# A minibinder against a GntR family transcriptional regulator

The starting design was a 94-residue minibinder, set against a bacterial GntR family transcriptional regulator mainly through helices 1, 3 and 4 and the loop before helix 4. All structures here are computed, and every strengthening, weakening or lack of change is likewise an estimate, not a measurement.

Target sequence: MIHIDPRDGTPIYRQIIDQVKRMVLTGGLVPGDQVEPVASLAARVHVNPMTVSKAYSALVDAGVLERRRGVGLFVAAAVRRNTRDDREELLDRELRSAAALLVQMQIEEDEAARRLCEHMRDFRVEEGNDHE

Starting binder sequence: GPLRFTPEEYAERFVAQLRHQFARLAARGLAGPEVARALERFRADVLRALPDPAFVETLALFVDSPYNPNEQLFEDGEELIRFLDFFKREFIDP

The binder's F14, Q17, L18, F62, L73 and F83 gathered around target M50. Helix 4 ran along the target helix that carries it, with binder F86 against target S53, Y56 and S57, and binder E79 and R82 forming salt bridges to target K54 and D61. The binder's backbone made hydrogen bonds to target N48, K54 and R67.

Each candidate was built from the incumbent, the best design up to that point, and compared with it. All changes were made in the binder.

## 1. E79L and F86M

With E79L and F86M, both in helix 4, the modelled interaction became much weaker, and the starting design remained the incumbent. The candidate could not be placed reliably on the target, so its contacts are unknown. Leucine cannot replace E79's salt bridge to target K54, and methionine lacks the flat ring that F86 laid against target S53, Y56, S57 and L73. Either loss could have been responsible.

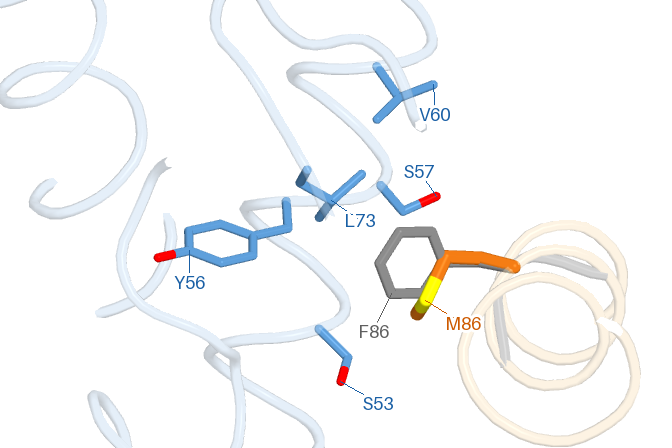
F86M, with the candidate laid onto the earlier design's pose, near target S53, Y56, S57, V60 and L73 (old side chain gray, new one orange, target residues blue). Here and below, any dashes link polar atoms that lie close in one sampled model; the text goes by what most predictions agree on, which may be fewer bonds.

## 2. D52S and F86Y

Combining D52S in a loop with F86Y in helix 4 made the modelled interaction much stronger, and this candidate became the incumbent. Binder position 52 had no stable contact with the target as either residue. Y86 still lay against target S53, Y56 and S57 but no longer against target L73. Elsewhere, binder F62 reached target S53, and binder E71 packed against and hydrogen-bonded to target T51. The gain may have come from a small resettling of the binder, and it cannot be assigned to either change.

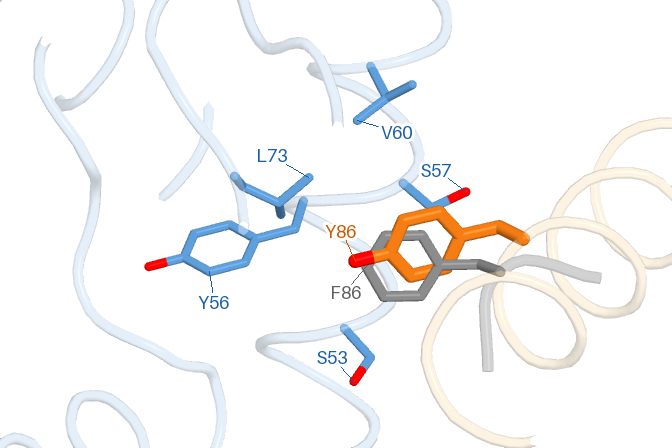
F86Y beside target S53, Y56, S57, V60 and L73.

## 3. Q17M and F83Y

Q17M in helix 1 and F83Y in helix 4 brought a large strengthening of the modelled interaction, and both were carried forward. Q17 had only grazed target N48 and M50 in the incumbent, whereas M17 packed against M50, a natural partner for a flexible nonpolar side chain. Y83 gave up the phenylalanine's contact with M50, stayed against target S53 and K54, and added a hydrogen bond to S53. Binder F62 and Y67 also engaged target N48, while binder E71 lost its packing against target T51. Both changes made chemical sense, but their shares were not separated.

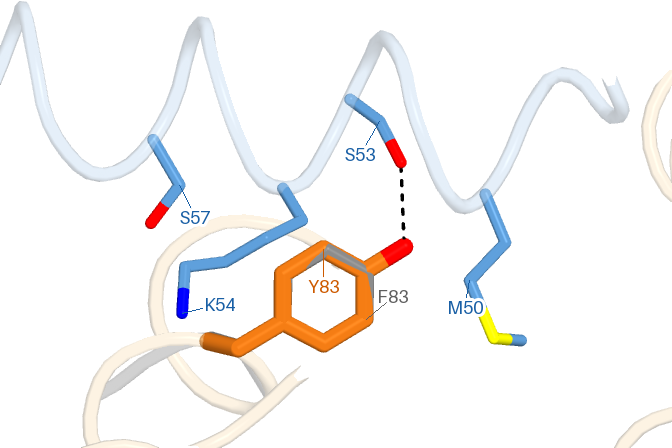
F83Y among target M50, S53, K54 and S57.

## 4. P66H

The loop change P66H left the modelled interaction about the same and was not kept. Proline and histidine both made a backbone hydrogen bond to target N48. A contact made through the main chain can survive a very different side chain, which probably explains the tolerance.

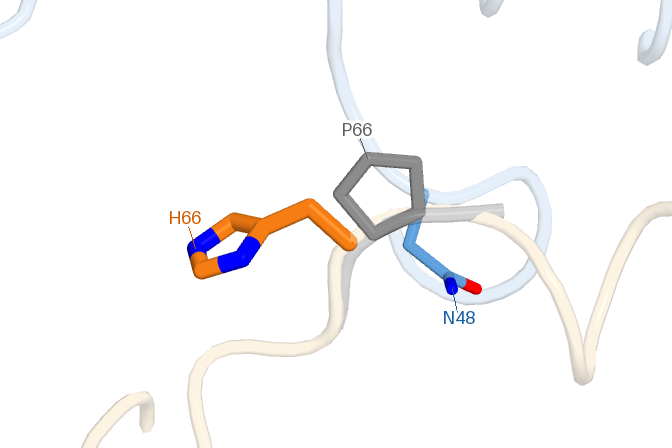
P66H next to target N48.

## 5. Y86F

The modelled interaction grew stronger when Y86F restored the original helix 4 residue, giving a new incumbent. F86 kept the contacts with target S53, Y56 and S57 and added target V60 and L73. Those two nonpolar side chains probably suit a bare ring better than one tipped with a hydroxyl. Because this change came alone, it also suggests that candidate 2 owed its gain to D52S or to the combination, rather than to tyrosine itself.

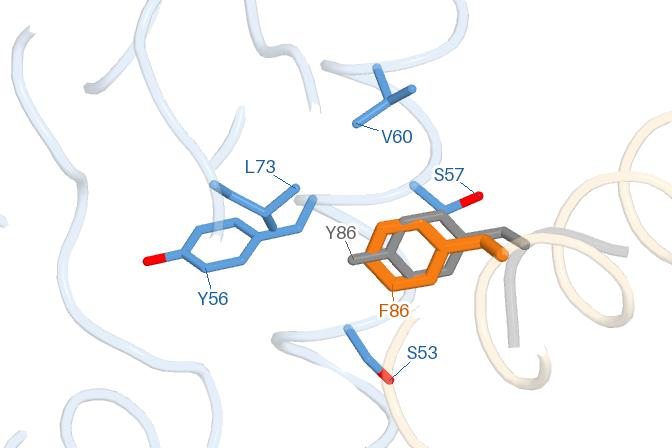
Y86F with target S53, Y56, S57, V60 and L73.

## 6. L61I

L61I, in helix 3, made no appreciable difference to the modelled interaction, so leucine stayed. Isoleucine packed against target A39 and P49, which leucine had only brushed in the incumbent. Binder L73 meanwhile traded packing against target K54 for target T51. Swapping these similar nonpolar residues appeared to redistribute contacts without a net benefit.

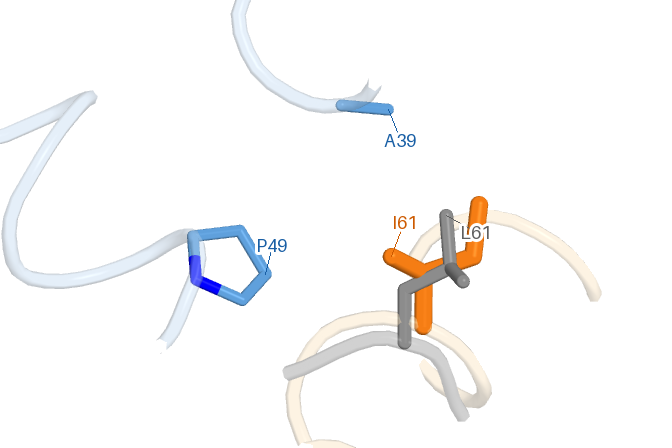
L61I facing target A39 and P49.

## 7. P94R

At the binder's C-terminus, P94R left the modelled interaction essentially unchanged and was set aside. The proline's backbone hydrogen bond to target R67 gave way to glancing contacts with target R67, R69 and G70. A positive side chain has little obvious to gain beside two arginines, and the lost bond seemed to matter little.

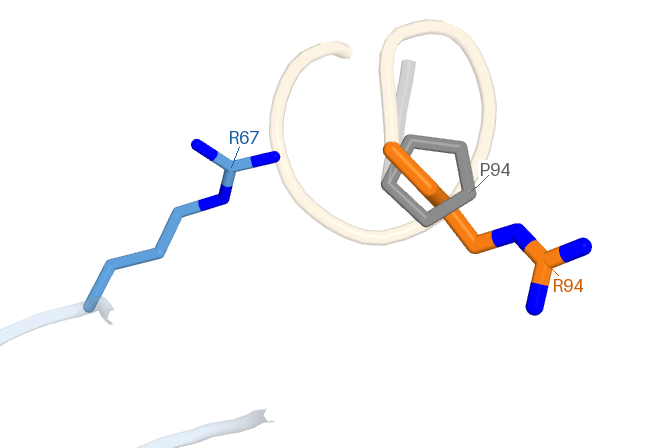
P94R near target R67.

## 8. P94A

The modelled interaction also held level with P94A at the same terminal position, and the incumbent stood. Alanine only skimmed target R67, and the backbone hydrogen bonds to it from binder positions 93 and 94 both disappeared. With a long and a short replacement tolerated alike, this tail probably contributed little.

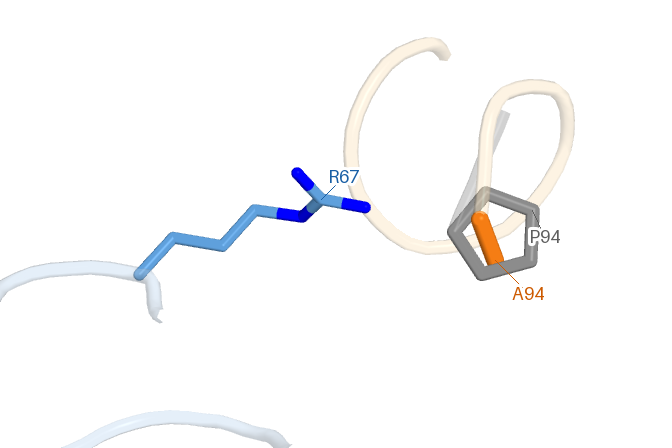
P94A near target R67.

## 9. E71A and L73E

E71A and L73E, in the loop before helix 4, weakened the modelled interaction and were dropped. Alanine lost E71's faint contacts with target P11, I12, Y13 and T51. E73 kept the backbone hydrogen bond to target K54 but lost the leucine's packing against target Y13, M50 and K54. Binder S65 and P66 also lost their backbone bonds to target N48, while binder Y67 gained one and reached target H46 and V47. Putting a charge where leucine had covered a largely nonpolar surface was a plausible cause, though E71A may have contributed.

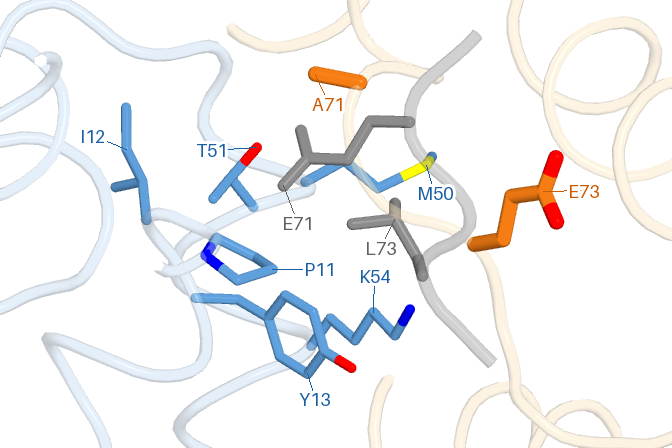
L73E and E71A with target P11, I12, Y13, M50, T51 and K54.

## 10. L61R and Y83N

A far weaker modelled interaction followed L61R in helix 3 and Y83N in helix 4, and neither was kept. R61 packed against target A39, but the short N83 reached only target K54, losing the tyrosine's packing and hydrogen bond at target S53. Binder S65 gained contact with target P49, while binder L18, F62 and L73 lost contacts with target M50, N48 and K54, respectively. Removing a central ring may have loosened its neighbours, although the new charge at binder position 61 could also have been at fault.

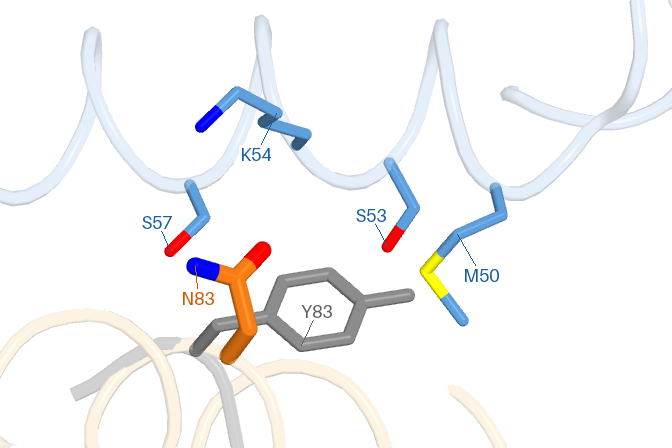
Y83N among target M50, S53, K54 and S57.

## 11. F14Y and R89K

Pairing F14Y in helix 1 with R89K in helix 4 had no clear effect on the modelled interaction, and the incumbent was retained. Y14 made only marginal contact with target M50, where phenylalanine had packed. K89 reproduced the arginine's packing and backbone hydrogen bond at target R67. Both changes were conservative, and other binder residues around M50 may have cushioned the looser contact.

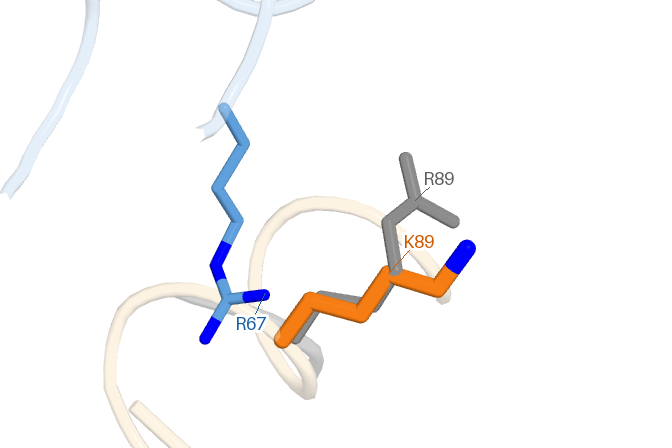
R89K alongside target R67.

## 12. S65Y and F86Y

The candidate carrying S65Y in a loop and F86Y in helix 4 had a weaker modelled interaction and was discarded. Y65 kept the serine's contacts with target N48, spread over target H46, V47 and P49, and hydrogen-bonded to the backbone of H46 and V47. Y86, however, lost target V60 and L73, and the contacts of binder Y67 with target N48 and binder P94 with target R67 also went. The result agreed with candidate 5's preference for phenylalanine. Whatever Y65 offered, its extra contacts did not rescue the pair.

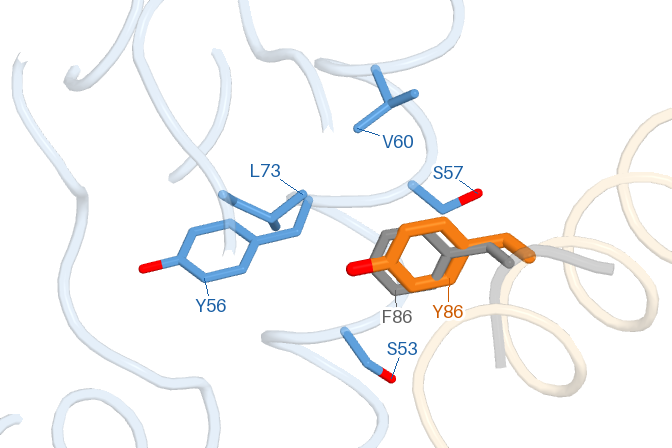
F86Y against target S53, Y56, S57, V60 and L73.

## 13. E8R and Q72P

E8R in helix 1 and Q72P in a loop left the modelled interaction much as it was, and neither was adopted. Binder position 8 had no lasting target contact with either charge. P72 packed against target P11 in place of the glutamine's light touch on target Y13, and binder P94 lost its backbone bond to target R67. These exchanges at the rim of the interface apparently counted for little.

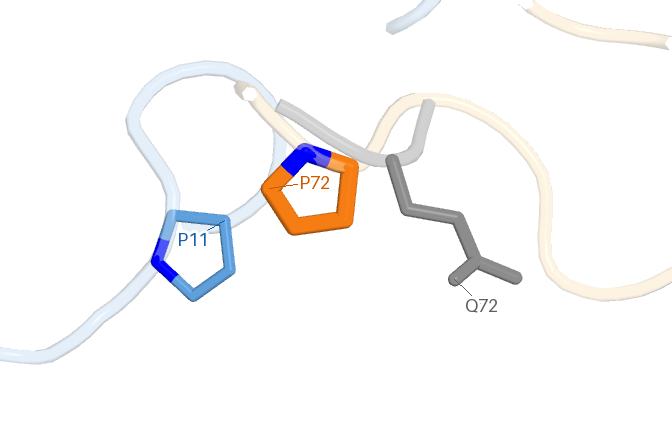
Q72P beside target P11.

## 14. E75G

After the loop change E75G, the modelled interaction was neither clearly stronger nor weaker, so glutamate remained. It had only brushed target Y13, and glycine made no persistent contact. There was probably little to lose by removing this side chain.

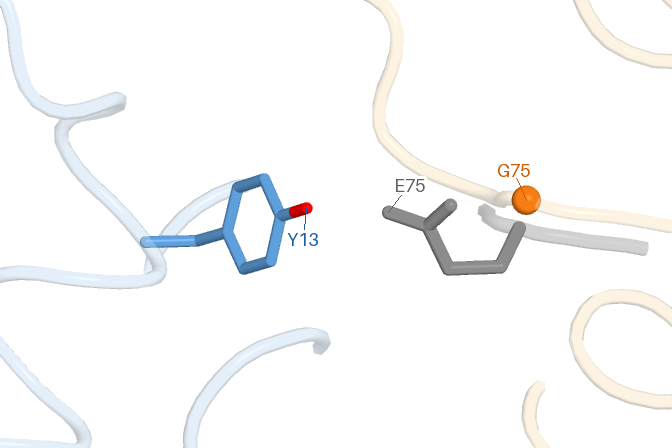
E75G near target Y13.

## 15. L73R and R82Y

The modelled interaction weakened with L73R in a loop and R82Y in helix 4, and the incumbent stayed. R73 only grazed target P11, Y13 and K54, without the leucine's packing or backbone hydrogen bond. Y82 still lay against target D61 but exchanged the salt bridge for a hydrogen bond to its backbone. Binder Q72 picked up target M50 and T51, while binder Y67 left target N48. A charge at binder position 73 again accompanied lost packing, but the missing salt bridge was also a possible cause.

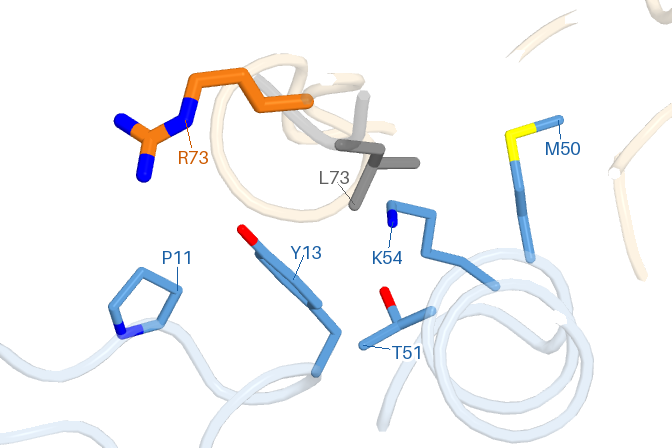
L73R with target P11, Y13, M50, T51 and K54.

## 16. D93Y

D93Y, in the C-terminal tail, produced no real shift in the modelled interaction and was not carried forward. Both residues hydrogen-bonded to target R67 through the backbone. Neither the acid nor the ring had a side-chain contact, which may be why the exchange made so little difference.

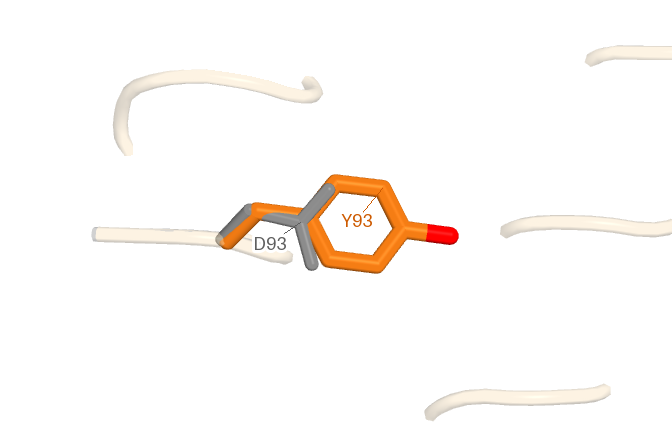
D93Y, with no target residue close enough to be drawn.

## 17. E71H and L73E

Together, the loop changes E71H and L73E made the modelled interaction much weaker, and they were dropped. H71 retained only a faint contact with target I12. E73 merely skimmed target Y13 and K54, losing both the leucine's packing and the backbone bond that had survived in candidate 9. Binder S65 and P66 again lost their bonds to target N48 as binder Y67 engaged target H46 and V47. The recurring pattern pointed to L73E unsettling the loop, though it was never tested alone, and the nearby lysine gave the glutamate no salt bridge.

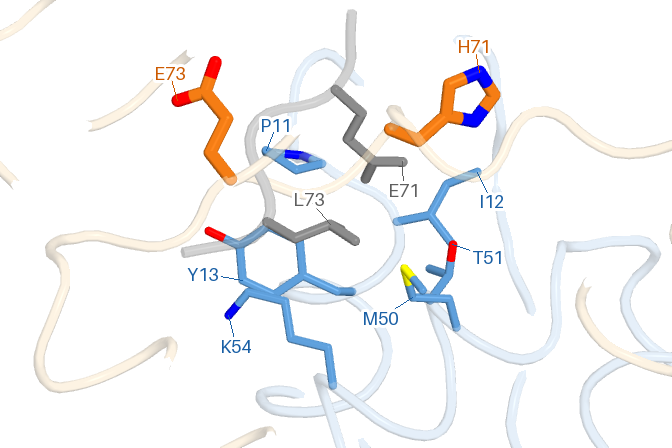
L73E and E71H with target P11, I12, Y13, M50, T51 and K54.

## 18. Q72P and R89L

With Q72P in a loop and R89L in helix 4, the modelled interaction stayed roughly level, and the incumbent was kept. This time P72 only brushed target Y13, as glutamine had. L89 preserved the packing and backbone hydrogen bond at target R67, suggesting that neither required a positive charge. Binder E71 gained a hydrogen bond to the backbone of target I12, while binder P94 lost its bond to R67.

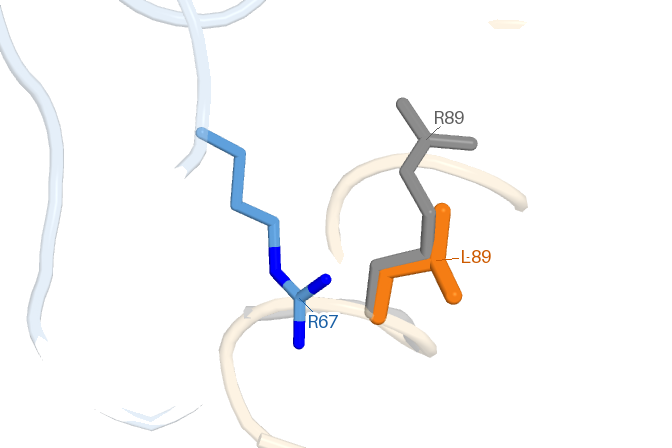
R89L alongside target R67.

## 19. R89D

Reversing a helix 4 charge with R89D left the modelled interaction about where it was, and arginine stayed. D89 packed against target R67 but lost the backbone hydrogen bond and formed no salt bridge. In the tail, binder D93 gained a backbone bond to target R69, and binder P94 lost its bond to R67. Placing opposite charges near each other was evidently not enough to help here.

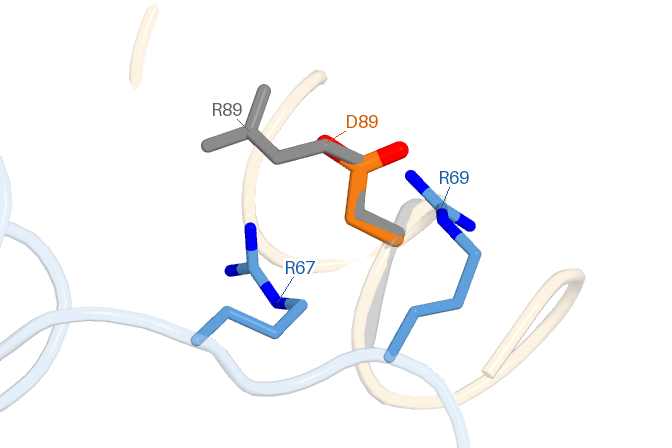
R89D near target R67 and R69.

## The final design and what the target wants

Candidate 5 was the best overall. It differed from the start by Q17M, D52S and F83Y, and its modelled interaction was much stronger, with a confidently predicted interface.

Final binder sequence: GPLRFTPEEYAERFVAMLRHQFARLAARGLAGPEVARALERFRADVLRALPSPAFVETLALFVDSPYNPNEQLFEDGEELIRYLDFFKREFIDP

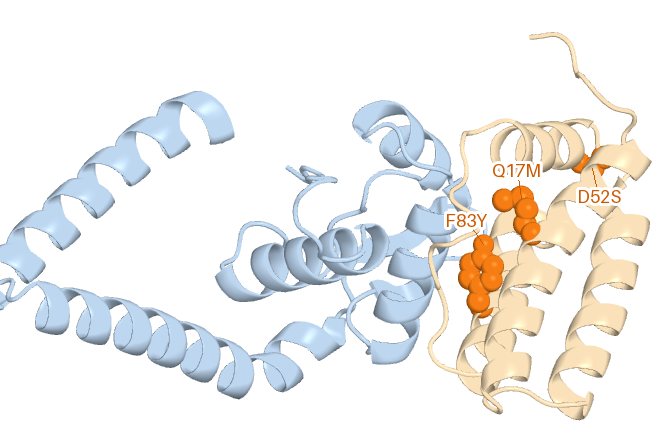
The whole final complex, with the target pale blue, the binder pale orange and the side chains that differ from the start as orange spheres.

The predictions favored nonpolar cover for target M50, supplied by binder F14, M17, L18, F62 and L73, together with two aromatic rings on helix 4. At binder position 86, phenylalanine was preferred to tyrosine, probably because it also packed against target V60 and L73. At binder position 83, the favored design had a tyrosine that both packed against and hydrogen-bonded to target S53. Support for M17, Y83 and the non-contacting S52 came only from paired changes.

Around this core, the favored design held backbone hydrogen bonds to target N48 and salt bridges from binder E79, R82 and E90 to target K54, D61 and R67, respectively. Binder positions 66, 72, 75, 89, 93 and 94 tolerated the replacements tried, without a predicted gain.

The predictions argued against a charge at binder position 73, the loss of the ring at 83 or 86, and the removal of the salt bridges at 79 or 82, although each of these was seen only alongside another change. They favored a well-fitted nonpolar and aromatic core over extra contacts at the rim.